Q: The target is the FeS cluster biogenesis domain-containing protein from Lactobacillus.

Target sequence: MSNSESVKMNVKAGAADKIKKSVKDGQVVLLSLNDGSNKYSNIAGSCAAGTRFQFVVLDQQDPDFSLRVENNAGLDLYTSPAEMQYLGNDLVVDEKNAAISLADDSGVIDAAMTVSENN

Starting minibinder sequence: SGEEERLKRRRQELQELYDRAAAFHNGLIAEVNREFGGEERERRLAAISEARIAVMKAIRKEMSEVKEAIKEVERRQ

A model of the two together, with the target as the first chain:
């Protein structure tokens, strides 16, 4: 069992611009569940569609989120093994109608991601 | 083609099924968060996660198969 597997994300230009507005120099970003199941969740759960995710902006790396997410947006981005269970290959983050979406090689995972500044 | 249209409709149906399954599991999480704390909450969330992962992986497998079938039909055209 290895924590060294590469995770890659293609962040489309519109989504990159929107995410980067919330990210200052030196901050890290987490790809985290936002469904009430972990400490970063800001909803208690809901009937909303999709597996709920968010980008969490932090001043310092969280060691529980130790899996580096390689990306074309220049984000210092990480996730965790828990999140990986819901993610397939070829991750794409896009922006449409002011909503950030997350998809993989199977289809759309979350059509309405948020960016949270949980400093 | 008719095959292509049926596959694209199935793709949309699978996405809707995925979204409904996710909403169902989100509701279970909300219930646990309302009723439990501490280690009991964590144990119940772990059980929900196990079931959710199994169901969602099954749906996503078919989504991937339909996606590949559409690519094959489009390649033949």
């Amino acid at each position: 069992m290895s924590n060294s597997e590469s995770v890659k994300m293609n962040v489309k230009a519109g989504a990159a611009d929107k995410i980067k507005k919330s990210v200052k120099d030196g901050q890290v970003v987490l790809l985290s569940l936002n469904d009430g199941s972990n400490k970063y969740s800001n909803i208690a759960g809901s009937c909303a569609a999709g597996t709920r995710f968010q980008f969490v902006v932090l001043d310092q790396q969280d060691p529980d989120f130790s899996l580096r997410v390689e990306n074309n947006a220049g984000l210092d981005l990480y996730t965790s093994p828990a999140e990986m269970q819901y993610l397939g290959n070829d991750l794409v983050v896009d922006e449409k109608n002011a909503a950030i979406s997350l998809a993989d090689d199977s289809g759309v995972i979350d059509a309405a991601m948020t960016v949270s500044e949980n400093n | 083609s008719g095959e292509e249209e049926r596959l694209k409709r199935r793709r949309q149906e699978l996405q809707e099924l995925y979204d409904r399954a996710a909403a169902f599991h989100n509701g279970l999480i909300a219930e646990v968060n309302r009723e439990f704390g501490g280690e009991e909450r964590e144990r119940r969330l772990a059980a929900i996660s196990e079931a959710r992962i199994a169901v969602m992986k099954a749906i996503r497998k078919e989504m991937s198969e339909v996606k590949e079938a559409i690519k094959e039909v489009e390649r033949r055209q």

A: All structures and outcomes here are computed predictions, untested by experiment.

Q: What does R60G do in the binder's second helix?

A: Arg60 forms a salt bridge with the target's Asp104, and rests against Ser106 while hydrogen bonding to it through its own backbone. The mutant is predicted to bind much more weakly than the start. No reliable complex emerges, plausibly because glycine supplies neither charge nor packing.

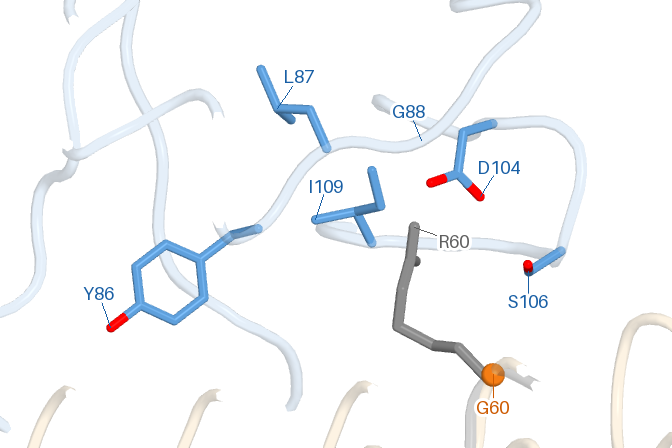
R60G overlaid on the starting pose, with the old side chain gray, the new residue orange and target residues, including Asp104 and Ser106, blue. The close-ups each come from a single predicted structure, whose polar contacts are dashed; only those that persist from model to model count as bonds in the text.

Q: And N33S, in the first helix?

A: Asn33 hydrogen bonds to the backbone of the target's Gly36. With serine, the design is predicted to bind far more weakly. Its placement becomes uncertain; serine may be too short to reach that loop.

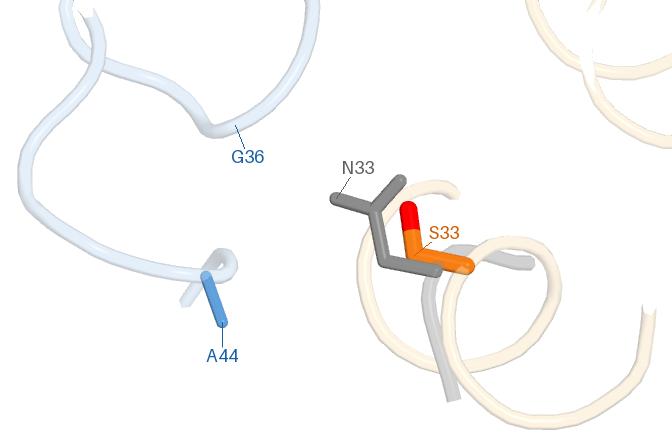
N33S overlaid on the starting pose, near target Gly36 and Ala44.

Q: How does R60L fare?

A: This again replaces the arginine that meets the target's Asp104 and Ser106. It too is predicted to bind much more weakly than the start, with no dependable pose. Since both glycine and leucine fall short, arginine's reach and charge probably matter more than bulk alone.

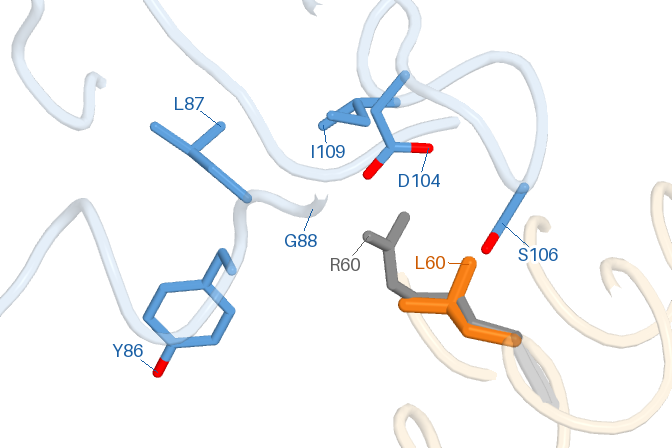
R60L overlaid on the starting pose, near target Asp104 and Ser106.

Q: What about Q15S?

A: Gln15, in the first helix, lies against the target's Val108 and hydrogen bonds to its backbone. The serine mutant is predicted to bind far more weakly. It finds no clear docking position, perhaps because the shorter side chain cannot hold that loop.

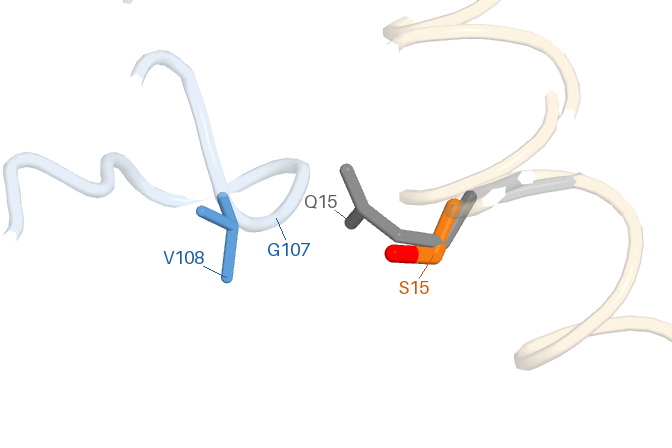
Q15S overlaid on the starting pose, near target Gly107 and Val108.

Q: What happens with M63I?

A: Met63, in the second helix, rests on the target's Ser106. Isoleucine gives a design predicted to bind much more weakly. The complex is too uncertain to assign contacts, but a shorter side chain that branches near the backbone may fit this loop poorly.

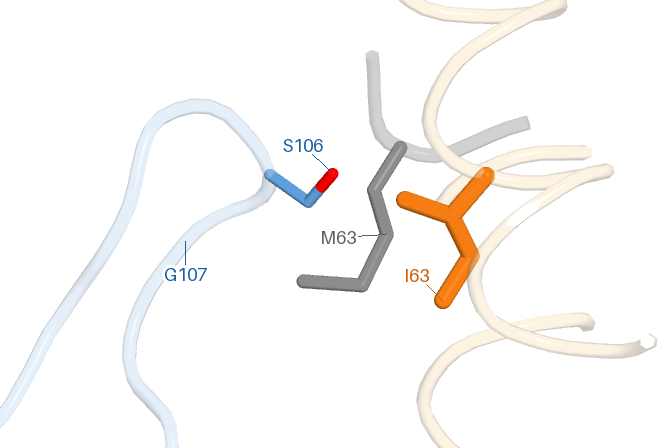
M63I beside target Ser106 and Gly107.

Q: And D19L?

A: Asp19, in the first helix, touches the target's Ala49. This mutant is predicted to bind far more weakly and has no trustworthy pose. Leucine might seem a natural neighbor for alanine, so that contact does not explain the result.

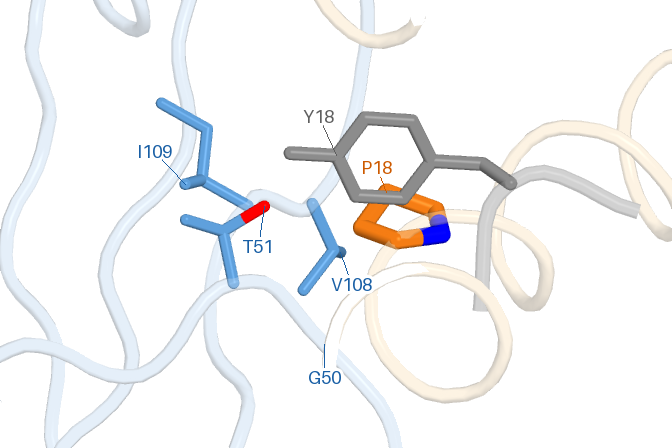
Y18P overlaid on the starting pose, near target Thr51 and Ile109.

Q: What does Y18P do, taken against the same starting design as D19L?

A: Tyr18, in the first helix, hydrogen bonds to the target's Thr51 and leans on Ile109. With proline, the design is predicted to bind much more weakly, and its position is unresolved. Proline removes the ring and hydroxyl and tends to disrupt helices; either effect could contribute. The start remains the best design so far.

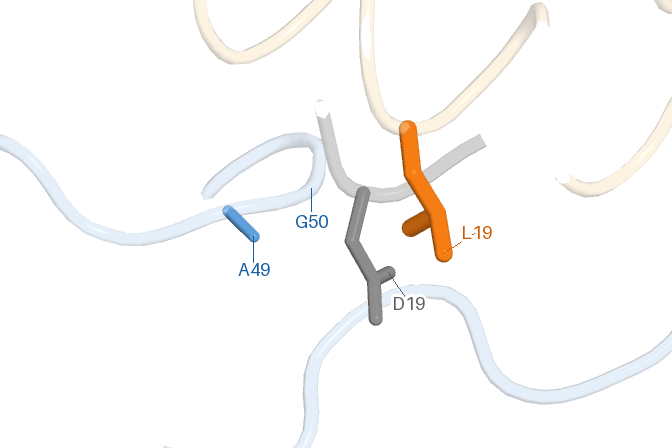
D19L beside target Ala49 and Gly50.

Q: How about M63R?

A: The methionine being replaced sits against the target's Ser106. This mutant is predicted to bind much more tightly and becomes the best design so far. Arg63 covers target Ser106 and Gly107 and hydrogen bonds to the Val108 backbone. The binder's Arg60 gains contacts with target Tyr86 and Leu87 but loses its backbone bond to Ser106, while the binder's Gln15 lets go of Val108. A long side chain tipped with hydrogen bond donors seems to suit this loop's exposed backbone.

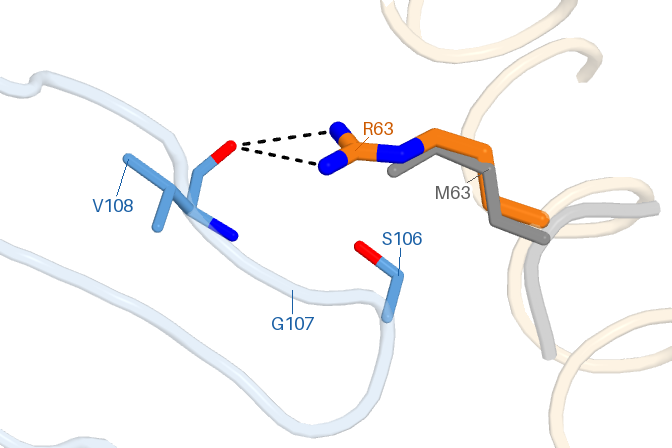
M63R beside target Ser106, Gly107 and Val108.

Q: With Arg63 kept, what does S64R do?

A: Ser64, in the second helix, only grazes the target's Asp105 and Ser106. The mutant is predicted to bind more tightly, so this change is kept too. Arg64 settles against both residues, though the binder's Arg60 loses touch with target Leu87. Extra reach probably helps, and positive charge may suit this acidic loop even without a new salt bridge.

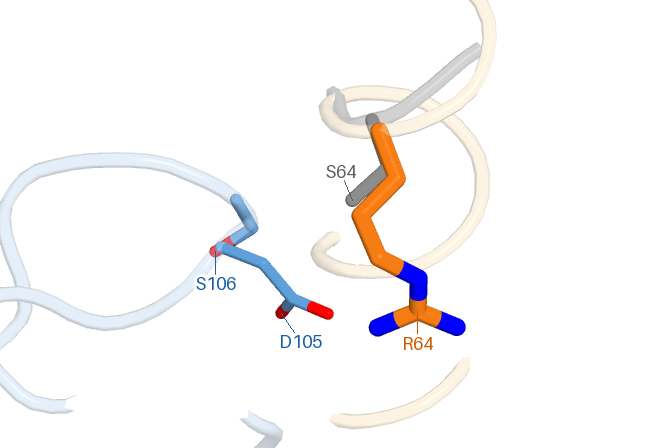
S64R beside target Asp105 and Ser106.

Q: What about N26D on that background?

A: Asn26, in the first helix, hydrogen bonds to the target backbone at Ala48 and Gly50. The aspartate version is predicted to bind more weakly than the best design so far. Those bonds disappear, as does the contact between binder Ala30 and target Gly45. Aspartate lacks asparagine's donor group and lies near the target's Asp35, which likely repels it.

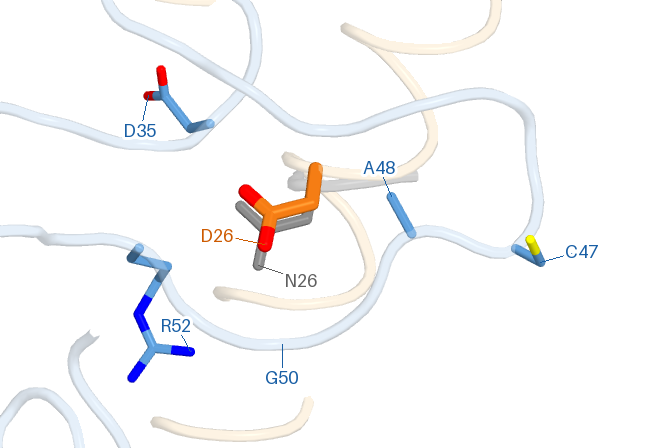
N26D beside target Asp35, Ala48 and Gly50.

Q: And N33E?

A: Asn33 supplies a hydrogen bond to the target's Gly36 backbone. With glutamate, the design is predicted to bind far more weakly. Glu33 hardly meets Gly36, and binder Ala30 parts from target Gly45. Together with the serine result, this suggests the site needs a hydrogen bond donor of suitable length.

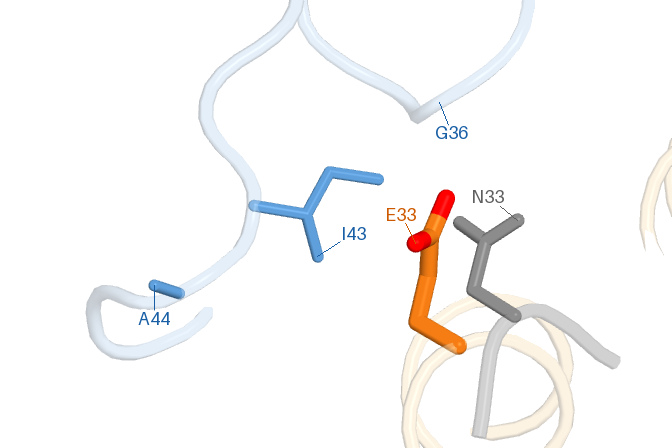
N33E beside target Gly36, Ile43 and Ala44.

Q: What does R63T do?

A: In the best design so far, Arg63 lies along the target's Ser106 and Gly107 and bonds to the backbone of Ser106 and Val108. The mutant is predicted to bind much more weakly. Thr63 retains only the packing against Ser106. The binder's Arg60 gains a hydrogen bond to Ser106, but loses one to target Gln85 and its packing against Tyr86. Like isoleucine, threonine is branched and probably too short to span the loop.

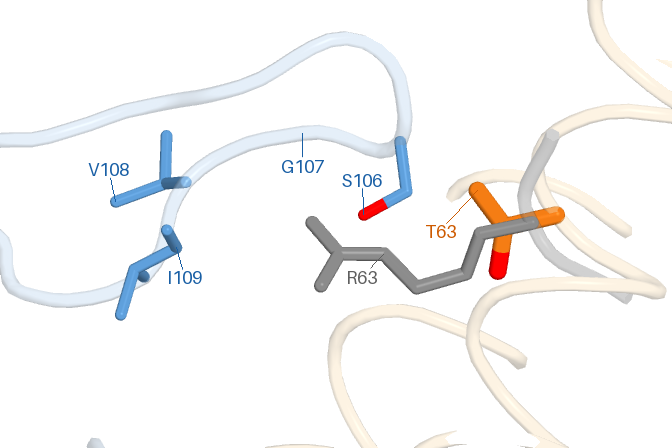
R63T beside target Ser106, Gly107 and Val108.

Q: How does R52E fare?

A: The binder's Arg52, in the second helix, forms a salt bridge with target Asp35 and both packs against and hydrogen bonds to Tyr86. Predicted binding is about the same, and the change is not kept. Glu52 preserves the Tyr86 contacts but puts negative charge near Asp35. Binder Tyr18 loses its bond to target Thr51, and binder Asp19 its contact with Ala49. The salt bridge appears dispensable, perhaps because contact with Tyr86 matters more.

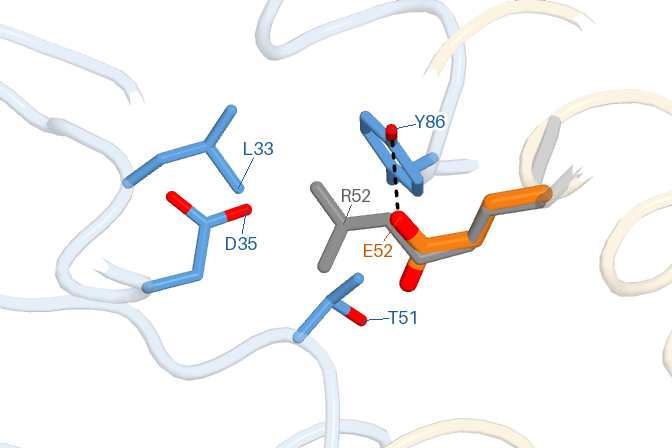
R52E beside target Asp35 and Tyr86.

Q: And A23G?

A: Ala23, in the first helix, rests on the target's Cys47. The mutant is predicted to bind about as tightly as the best design so far, so alanine stays. Gly23 merely brushes target Ser46, Cys47 and Ala48, suggesting that the methyl group contributes little.

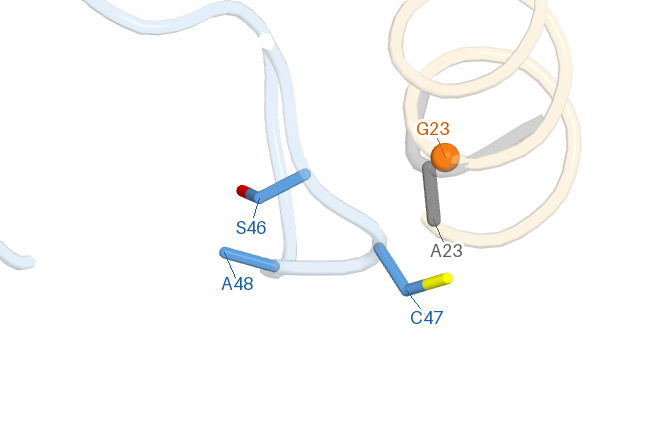
A23G beside target Ser46, Cys47 and Ala48.

Q: What happens with R52K?

A: The binder's Arg52 pairs with target Asp35 and engages Tyr86 through packing and a hydrogen bond. With lysine, the design is predicted to bind more tightly, and the change joins M63R and S64R. Lys52 keeps the salt bridge and packing but not the hydrogen bond. Binder Met56 now meets Tyr86, while binder Ser49 and Arg63 lose their bonds to Tyr86 and Ser106, respectively. Since glutamate is tolerated, charge alone is an unlikely explanation; the slimmer lysine may let the helix fit better around Tyr86.

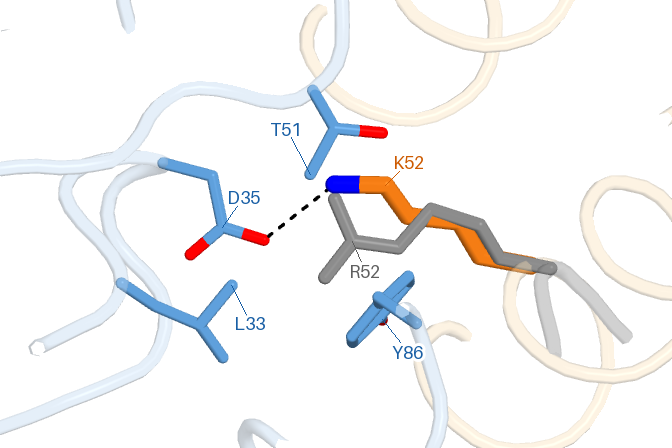
R52K beside target Asp35 and Tyr86.

Q: What does Q15E do now?

A: In the best design so far, Gln15 scarcely reaches the target's Val108. Predicted binding is essentially unchanged, and glutamine stays. Glu15 has no persistent target contact, while binder Arg63 regains its bond to the Ser106 backbone. Unlike Q15S, this change comes with Arg63 already holding Val108, which may make position 15 less important.

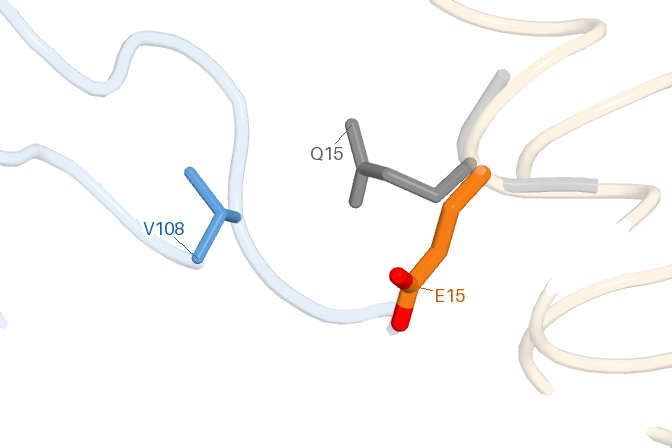
Q15E beside target Val108.

Q: How about L45K?

A: Leu45, in the second helix, makes only glancing contact with the target's Gly36 and Ser37. The mutant is predicted to bind about equally well and is not carried forward. Lys45 hydrogen bonds to the Gly36 backbone, and binder Arg63 to that of target Ser106. The cost of fixing a flexible, well-hydrated lysine in place may offset the added bonds.

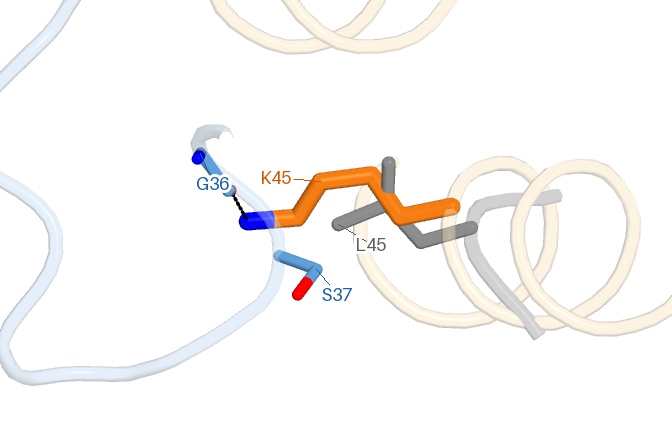
L45K beside target Gly36 and Ser37.

Q: And A30R?

A: Ala30, in the first helix, sits against the target's Gly45. Arginine leaves predicted binding much as it is, so alanine remains. Arg30 only skims target Ser46 and Cys47, and its extra length seems to find little to hold.

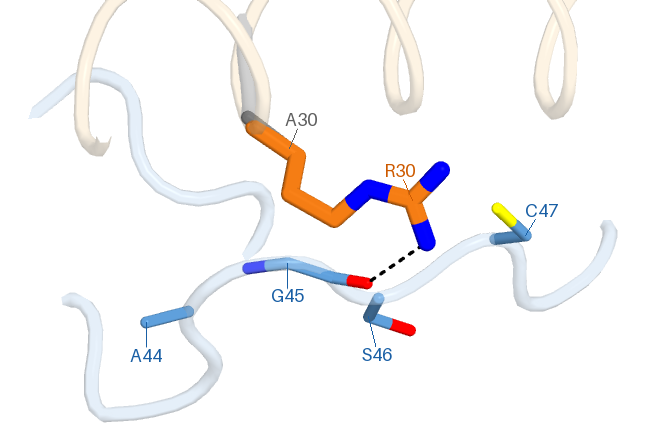
A30R beside target Gly45, Ser46 and Cys47.

Q: What does I53D do?

A: Ile53, in the second helix, nestles against Gln85 and Tyr86 on a target helix. The mutant is predicted to bind far more weakly than the best design so far. Asp53 still touches Gln85 but loses Tyr86. A small charged group is probably a poor substitute for a hydrophobic one beside that ring.

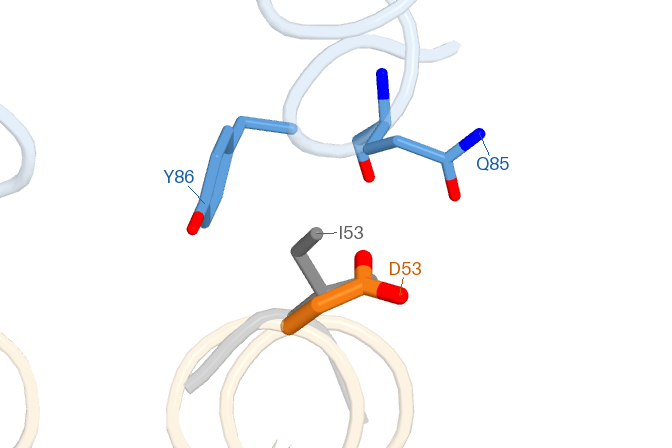
I53D beside target Gln85 and Tyr86.

Q: Which design comes out best overall?

A: The one combining R52K, M63R and S64R, which is predicted to bind much more tightly than the start and has a confidently modelled interface.

Its sequence: SGEEERLKRRRQELQELYDRAAAFHNGLIAEVNREFGGEERERRLAAISEAKIAVMKAIRKERREVKEAIKEVERRQ

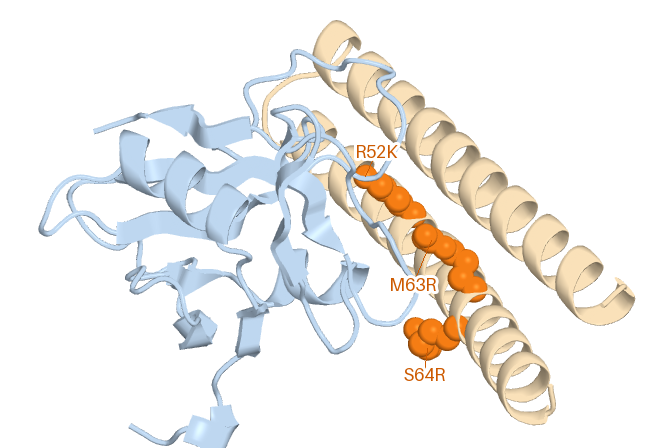
The final complex, with the target pale blue, the binder pale orange and the side chains that differ from the start as orange spheres.

Q: What does this target want from a binder?

A: The predictions favor long, positively charged side chains facing the target loop from Asp104 to Ile109. Binder Arg60 pairs with Asp104, Arg63 bonds to the Val108 backbone, and Arg64 lies against Asp105 and Ser106. Around the target's Tyr86, they favor close packing from binder Lys52 and hydrophobic Ile53, with Met56 alongside.

On the binder's first helix, they favor Tyr18 against target Thr51 and Ile109, and the neutral amides of Asn26 and Asn33 bonding to the target backbone at Gly50 and Gly36. Binder positions 23, 30 and 45 tolerate the changes tried, as does 15 with glutamate once Arg63 is present.

The predictions disfavor shorter side chains at binder positions 60 and 63, serine at 33, proline at 18, and acidic residues at 26, 33 and 53. In the starting design, they also disfavor serine at 15 and leucine at 19.